How does an antibody hold a surface where oily and charged side chains sit shoulder to shoulder? On ferrous iron transport protein A from Allomuricauda, the site was a short helix mixing leucines and an isoleucine with a lysine and a glutamate, flanked by loops and strands. A binder had to cover the hydrocarbon without stranding the polar groups. Every structure and binding outcome here was computed, and none was measured.

The target: MATVADLVHGQKGVIKEFSEHTLPIKLLELGCLPGNIVELVQVAPLKDPIYINLSGSHIAIRRSLARCIELDIIEDTSAI

The starting antibody Fv, numbered sequentially along each chain: VH: QVQLLESGGGLVQPGRSLRLSCAASGFTDRYYADHWVRQPPGKGLEWVSGSYSIGNRIVYADSVKGRFTISRDSAKNSLHLQMNSLRVEDTALYYCAKIIFRGPGPNGPPKLETIWGQGTMVTVSS VL: AIRMTQSPSSLSASVGDRVTITCRASQSVITLVNWYQQKPGKAPNLLIYAASNLQSGVPSRFSGSGSGTDFTLTISSLQPEDFATYYCQQFDDYPTTFGGGTKVEIK

The predicted pose of the binder on its target:
């Protein structure tokens, strides 16, 4: 299954449904809700943290939290 | 449109209890966090406790663990803080605050909205 | 708990000045710092979410920056209505914690 930690530079995904019983509080506080679009902006030089665009908000998250955010990857069919 | 009103403050002696209430009106959102934040007279803000709308997650500041209990009555749309074994250092104006996490809508991307009440004063004194 | 150290504790400035308020965390909080404004007798109001994201309805003269342990709130051109106390808050780790506040006085 794909997560935010699996995104490559500029790739986007849609946050999947999760069990509300098991949802980490931090995900709620960051607005990582099902249906929101996440884009990888960049990865810090030491591979952590990960900088994302979450539906217009720019935030950094730890890679360990990124692994908790399951995505449906948006396929990029565009050519140069 | 969303309004919060705290109540239940007052003057009490050390060792006694109080129960604070926070009534919300105009609110229908599913994803939110409720917080109690206090401010001693003339001092800065101190976070006290948080309760999250999903996951039954509750967190407390170390200074109040074991003495304070946050609870939510979803039927009455109210938040409560049971304060036991009160100490002089618990004297403060107590705010309830709600952080609402709104998903994408017809008018744009998701938004975070914060709403605070006006506070209720708790004075712990002999 | 993560300590948030704000400086200065107070400052005086003239209308039109550029004002900078800083906040230092005792350990990295990545970008998970909010900034609040509190006017006398009022509840706090969120200005900046997660270091740099300006809240809806907040004037563009307010901006935030920083990551890791060092964070800055900037008011590019101070206005009379900006007389208030400003607080940073980390929300990376529980319990979440506020800085001690910075009182801004207009002269």
């Amino acid at each position: 299954m794909a997560t935010v930690a699996d995104l490559v530079h500029g790739q986007k995904g849609v946050i999947k449904e999760f069990s509300e019983h098991t949802l980490p509080i931090k995900l709620l506080e960051l607005g990582c809700l099902p249906g929101n679009i996440v884009e990888l902006v960049q990865v810090a030089p030491l591979k952590d943290p990960i900088y994302i665009n979450l539906s217009g908000s720019h935030i950094a998250i730890r890679r360990s939290l990124a692994r908790c955010i399951e995505l449906d990857i948006i396929e990029d069919t565009s050519a140069i | 449109q969303v309004q919060l009103l705290e109540s239940g403050g007052g003057l009490v002696q050390p060792g006694r209890s109080l129960r604070l209430s926070c009534a919300a009106s105009g609110f229908t959102d599913r994803y939110y966090a409720d917080h109690w934040v206090r401010q001693p007279p003339g001092k800065g803000l101190e976070w006290v406790s948080g309760s999250y709308s999903i996951g039954n997650r509750i967190v407390y500041a170390d200074s109040v663990k074991g003495r304070f209990t946050i609870s939510r009555d979803s039927a009455k749309n109210s938040l409560h803080l049971q304060m036991n074994s009160l100490r002089v250092e618990d004297t403060a104006l107590y705010y309830c605050a709600k952080i609402i996490f709104r998903g994408p809508g017809p008018n744009g991307p998701p938004k975070l909205e914060t709403i605070w009440g006006q506070g209720t004063m708790v004075t712990v004194s002999s | 708990a993560i300590r948030m150290t704000q400086s200065p504790s107070s400052l005086s400035a003239s209308v039109g000045d550029r004002v900078t308020i800083t906040c230092r965390a005792s350990q990295s909080v990545i970008t998970l710092v909010n900034w609040y404004q509190q006017k006398p007798g009022k509840a706090p109001n969120l200005l900046i979410y997660a270091a740099s994201n300006l809240q809806s309805g907040v004037p563009s003269r307010f901006s935030g920056s920083g990551s890791g342990t060092d964070f800055t709130l900037t008011i590019s051109s101070l206005q009379p209505e900006d007389f208030a106390t400003y607080y940073c808050q980390q929300f990376d780790d529980y319990p979440t914690t506020f800085g001690g506040g910075t009182k801004v006085e207009i002269k």

Each trial was compared with the parent, the best design up to that point.

With light-chain Ile30→Val + Val33→Leu, the binder was predicted to grip the target about the same. Valine kept isoleucine's packing against the target's Pro49, Ile61 and Arg62 and added Ala60, while position 33 made no steady contact either way. Contacts elsewhere came and went, and the parent stayed.

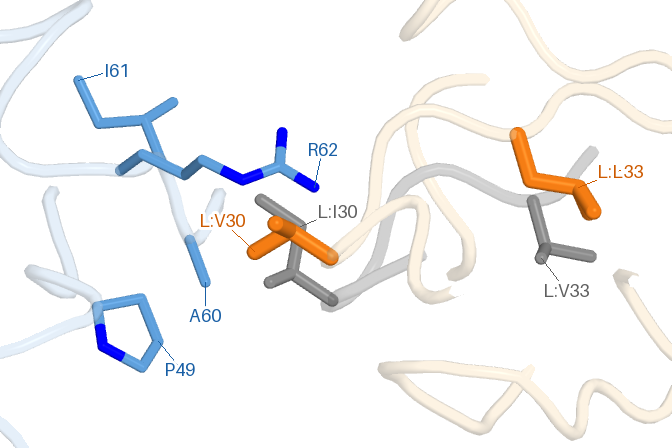
Light-chain Ile30→Val + Val33→Leu near target Pro49, Ala60, Ile61 and Arg62, with old side chains gray, new ones orange and target residues blue. In every panel, a dashed line is a polar contact in that particular model; the text follows the consensus of the predictions, so the two can differ.

Here was the takeaway for heavy-chain Ile54→Val + Arg102→Tyr + light-chain Tyr94→Arg: predicted binding held steady. Valine still packed on target Glu20 and Leu23, and the new tyrosine just brushed target Leu33. Arginine gave up Tyr94's packing on target Ile25 and its hydrogen bond to Glu29. The contacts did not explain why that loss was tolerated, and the parent was unchanged.

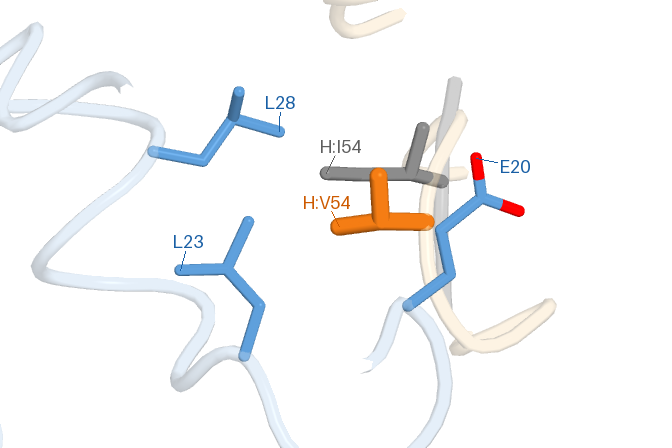
Heavy-chain Ile54→Val beside target Glu20, Leu23 and Leu28.

Modelled binding after heavy-chain Tyr52→Arg + light-chain Tyr94→Ser deteriorated sharply. The variant could not be placed reliably, so its contacts were unknown. In the parent, both tyrosines had rested on target Ile25 and hydrogen-bonded to Glu29, and Tyr52 also covered Leu28. Removing both rings probably left too little against the helix.

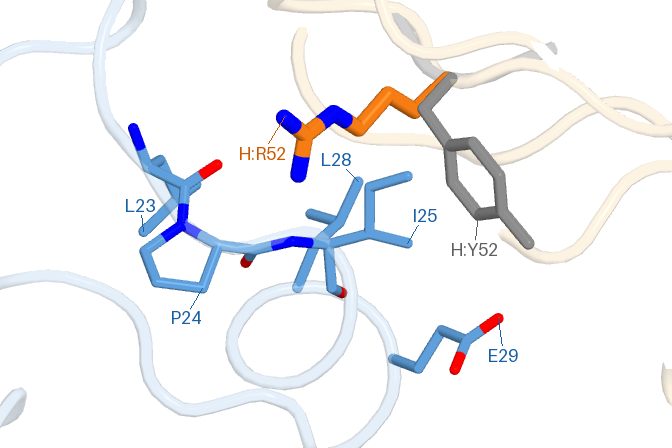
Heavy-chain Tyr52→Arg, overlaid on the parent's pose, with target Leu23, Pro24, Ile25, Leu28 and Glu29.

On the next prediction, heavy-chain Tyr31→Phe + light-chain Asp92→Ser would make binding much weaker. Again, no trustworthy pose emerged. Tyr31 had packed on target Leu28 and Leu33, which phenylalanine could in principle also do. Asp92 had formed a salt bridge with target Arg62, which serine could not. That made the missing charge a suspect, though the swaps were not separated.

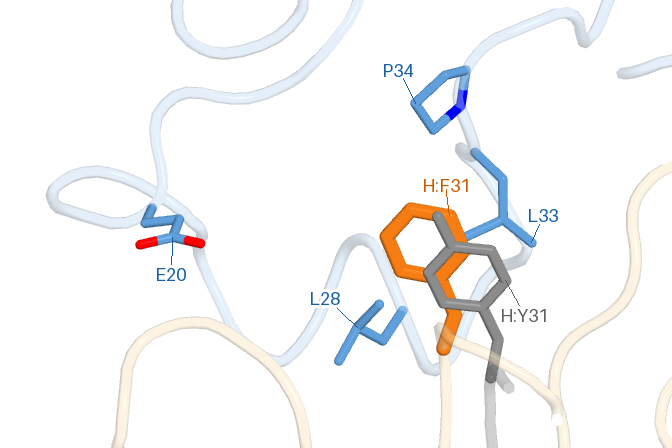
Heavy-chain Tyr31→Phe with target Glu20, Leu28, Leu33 and Pro34.

The light-chain Asn53→Ser + Phe91→Leu variant was set against the parent, and its computed binding was far inferior. Its position on the target was uncertain. Asn53 had lain against target Ser57 and His58, hydrogen-bonding to the latter's backbone, while Phe91 packed on Leu30 and made a backbone hydrogen bond to Lys26. The smaller replacements may have fallen short of those partners.

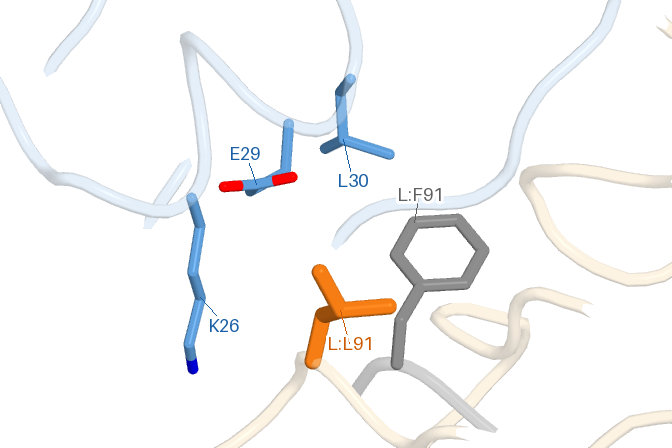
Light-chain Phe91→Leu beside target Lys26, Glu29 and Leu30.

With heavy-chain Ala33→Ile + Ser53→Gly + Leu112→Arg, the binder was expected to grip the target better. None of the old residues had made steady contact. Now isoleucine packed on target Leu28 and Glu29, and arginine hydrogen-bonded to the backbone of Glu29 and Leu30, plausibly satisfying carbonyls exposed at the helix's end. Glycine made no steady contact. Elsewhere, light-chain Asp92 gained a salt bridge to target Lys26, while Phe91 lost its hydrogen bond there. All three swaps were carried forward together.

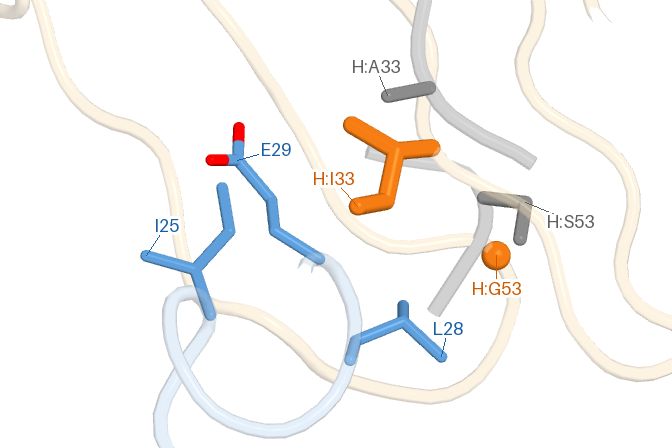
Heavy-chain Ala33→Ile + Ser53→Gly near target Ile25, Leu28 and Glu29.

For light-chain Tyr49→Ile + Asn53→Lys, the takeaway was that predicted binding deteriorated greatly. In this parent, both old residues packed on target Ser57, and Tyr49 also hydrogen-bonded to it. Isoleucine only grazed target Glu29, and lysine kept just the bond to the His58 backbone. Light-chain packing on target Ala60 and Ile61 slipped too, suggesting a looser hold along the strand.

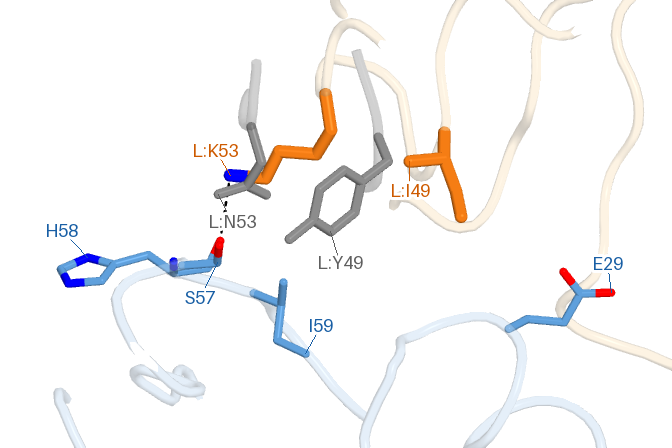
Light-chain Tyr49→Ile + Asn53→Lys with target Glu29, Ser57, His58 and Ile59.

Computed binding after heavy-chain Ile33→Thr + Ile54→Val deteriorated. Threonine kept target Leu28 but lost Glu29, and valine packed on Glu20 in place of Leu23. Since Val54 had been tolerated in an earlier combination, the smaller, more polar residue at 33 seemed the likelier cause.

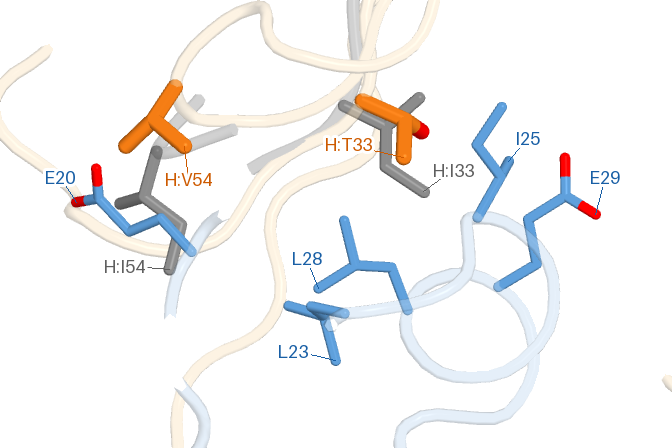
Heavy-chain Ile33→Thr + Ile54→Val near target Glu20, Leu23, Ile25, Leu28 and Glu29.

As predicted here, heavy-chain Phe101→Trp + light-chain Ile30→Gln + Tyr94→Phe would leave binding essentially no different. The pose shifted. The larger ring left target Leu28 and Glu29, kept Gly31 and Leu33, and reached Asn36. Glutamine lost the patch around target Pro49 and merely skimmed Lys26. Phe94, lacking a hydroxyl, lost the hydrogen bond to target Glu29 but packed on it and Ile25. New heavy-chain contacts may have offset the losses, and the parent stood.

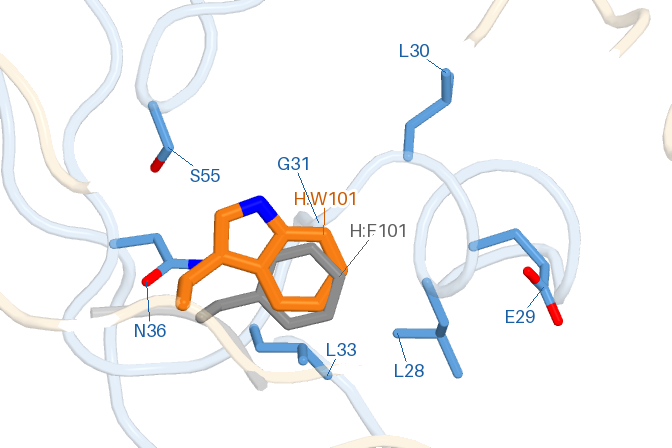
Heavy-chain Phe101→Trp, with the parent overlaid on the new pose, among target Leu28, Glu29, Gly31, Leu33 and Asn36.

Set against the parent, light-chain Thr31→Ser + Tyr94→Ile proved inferior in modelled binding. Serine preserved the hydrogen bond to the target's Ala60 backbone but, without threonine's methyl, lost the packing. Isoleucine kept target Ile25 and dropped the bond to Glu29. Other variants had shed that bond without a net penalty, so it was probably not the whole explanation.

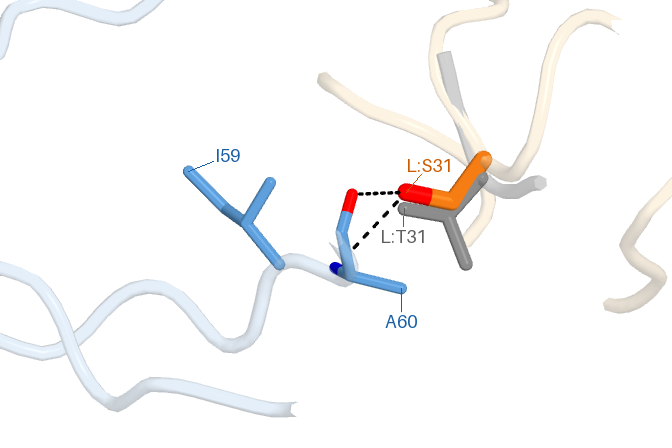
Light-chain Thr31→Ser beside target Ile59 and Ala60.

With heavy-chain Arg57→Glu + light-chain Asp92→Tyr, the predicted grip was worse. Arg57 had only lightly touched target Leu23 and Pro24, whereas glutamate packed on Ile25 and hydrogen-bonded to its backbone. Tyr92 retained a backbone bond to target Lys26 but forfeited the salt bridges to Lys26 and Arg62, and heavy-chain Ile54 left target Leu23. Once more, the missing aspartate was a plausible cause.

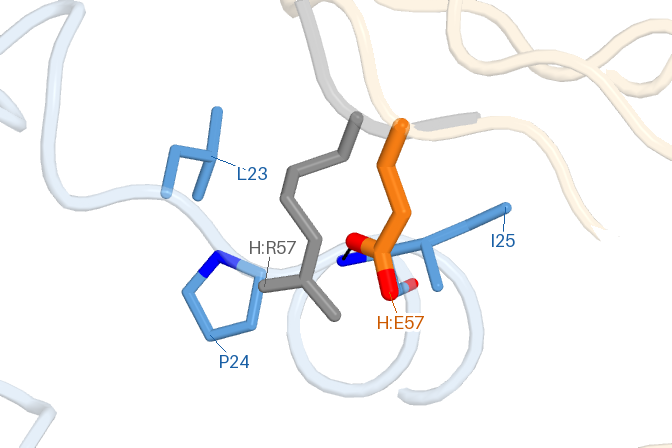
Heavy-chain Arg57→Glu near target Leu23, Pro24 and Ile25.

The takeaway for heavy-chain Ile33→Leu + Pro110→Phe was that computed binding held steady. Leucine, similarly sized and oily, reproduced the packing on target Leu28 and Glu29. Phenylalanine traded proline's contacts with target Asn36 and Ser55 for Gly31 and Leu33. Neither swap was kept.

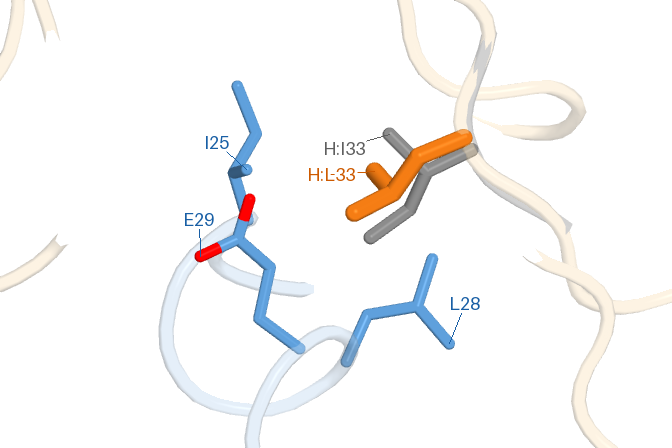
Heavy-chain Ile33→Leu with target Ile25, Leu28 and Glu29.

Predicted binding after heavy-chain Tyr52→Leu + Arg57→Phe + Phe101→Tyr declined. Where Tyr52 had packed on target Ile25 and Leu28, leucine made only glancing contact with Leu23 and Leu28. Phe57 picked up Ile25, Tyr101 kept the old ring's partners except Gly31, and heavy-chain Ile54 again lost target Leu23. A broad ring at 52 may have been hard to replace.

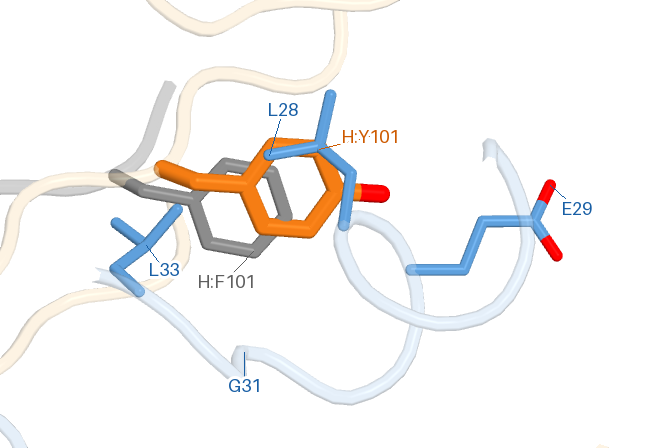
Heavy-chain Phe101→Tyr beside target Leu28, Glu29, Gly31 and Leu33.

On this prediction, light-chain Ile30→Val + Leu32→Ala would make binding stronger. Valine kept target Pro49, Ala60 and Arg62 but released Ile61. Alanine gave up leucine's faint contacts with target Lys26, Leu30 and Ala60. Fewer contacts did not explain a gain, though trimming may have relieved crowding. This variant became the parent.

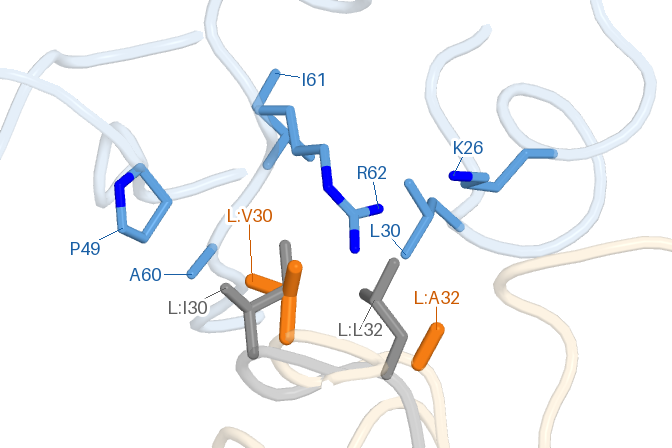
Light-chain Ile30→Val + Leu32→Ala near target Lys26, Leu30, Pro49, Ala60, Ile61 and Arg62.

When heavy-chain Ile99→Asp + Gly103→Pro was set against that parent, its computed binding was superior. The contacts offered little explanation. Aspartate replaced a light touch on target Glu29 with a nearby like charge, normally unfavorable. Proline grazed target Leu33 and Pro34, where glycine had grazed Leu33 and Asn36. Light-chain Ala50 gained packing on target Leu30, while some heavy-chain packing disappeared. Proline may have stiffened the loop, but neither swap was tested alone. Both were kept.

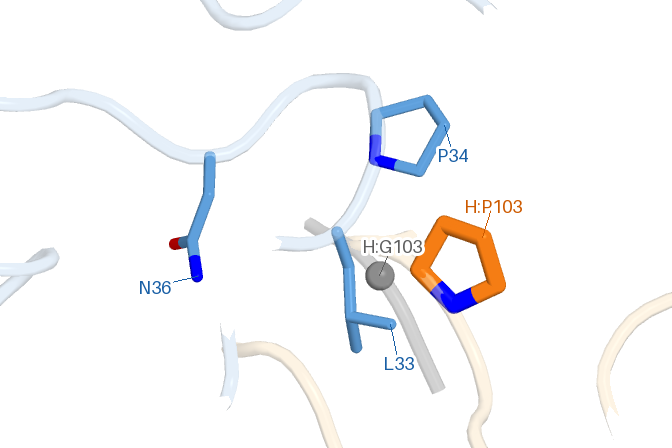
Heavy-chain Gly103→Pro beside target Leu33, Pro34 and Asn36.

That design was the overall best, predicted to bind far better than the start, with a confidently modelled interface. It carried heavy-chain Ala33→Ile + Ser53→Gly + Ile99→Asp + Gly103→Pro + Leu112→Arg and light-chain Ile30→Val + Leu32→Ala.

Its sequence: VH: QVQLLESGGGLVQPGRSLRLSCAASGFTDRYYIDHWVRQPPGKGLEWVSGSYGIGNRIVYADSVKGRFTISRDSAKNSLHLQMNSLRVEDTALYYCAKDIFRPPGPNGPPKRETIWGQGTMVTVSS VL: AIRMTQSPSSLSASVGDRVTITCRASQSVVTAVNWYQQKPGKAPNLLIYAASNLQSGVPSRFSGSGSGTDFTLTISSLQPEDFATYYCQQFDDYPTTFGGGTKVEIK

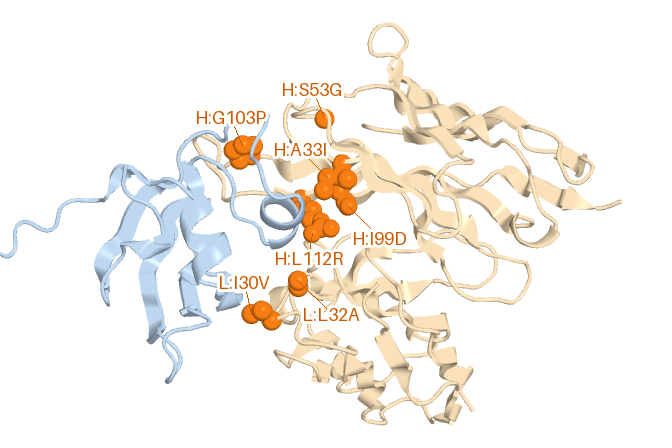
The whole final complex, with the target pale blue, the binder pale orange and side chains changed from the start as orange spheres.

So what did this target want? Swaps always came in groups, so single-position preferences remained inferences. Over the helix, the predictions favored hydrophobic cover: isoleucine or leucine at heavy-chain 33, and aromatic rings at heavy-chain 31, 52 and 101 and light-chain 91. Light-chain Tyr94 joined them, but was sometimes replaceable. They favored complementary charge from heavy-chain Arg112, which ended up salt-bridged to target Glu29, and light-chain Asp92, facing target Lys26 and Arg62. Along the strand from target Ser57 to Ala60, they favored the hydrogen-bonding side chains of light-chain Thr31, Tyr49 and Asn53, with compact Val30 and Ala32 nearby.

The changes to avoid, on these predictions, were removing the ring at heavy-chain 52, making heavy-chain 33 small and polar, neutralizing light-chain Asp92, and disturbing the light-chain residues that held target Ser57 and His58.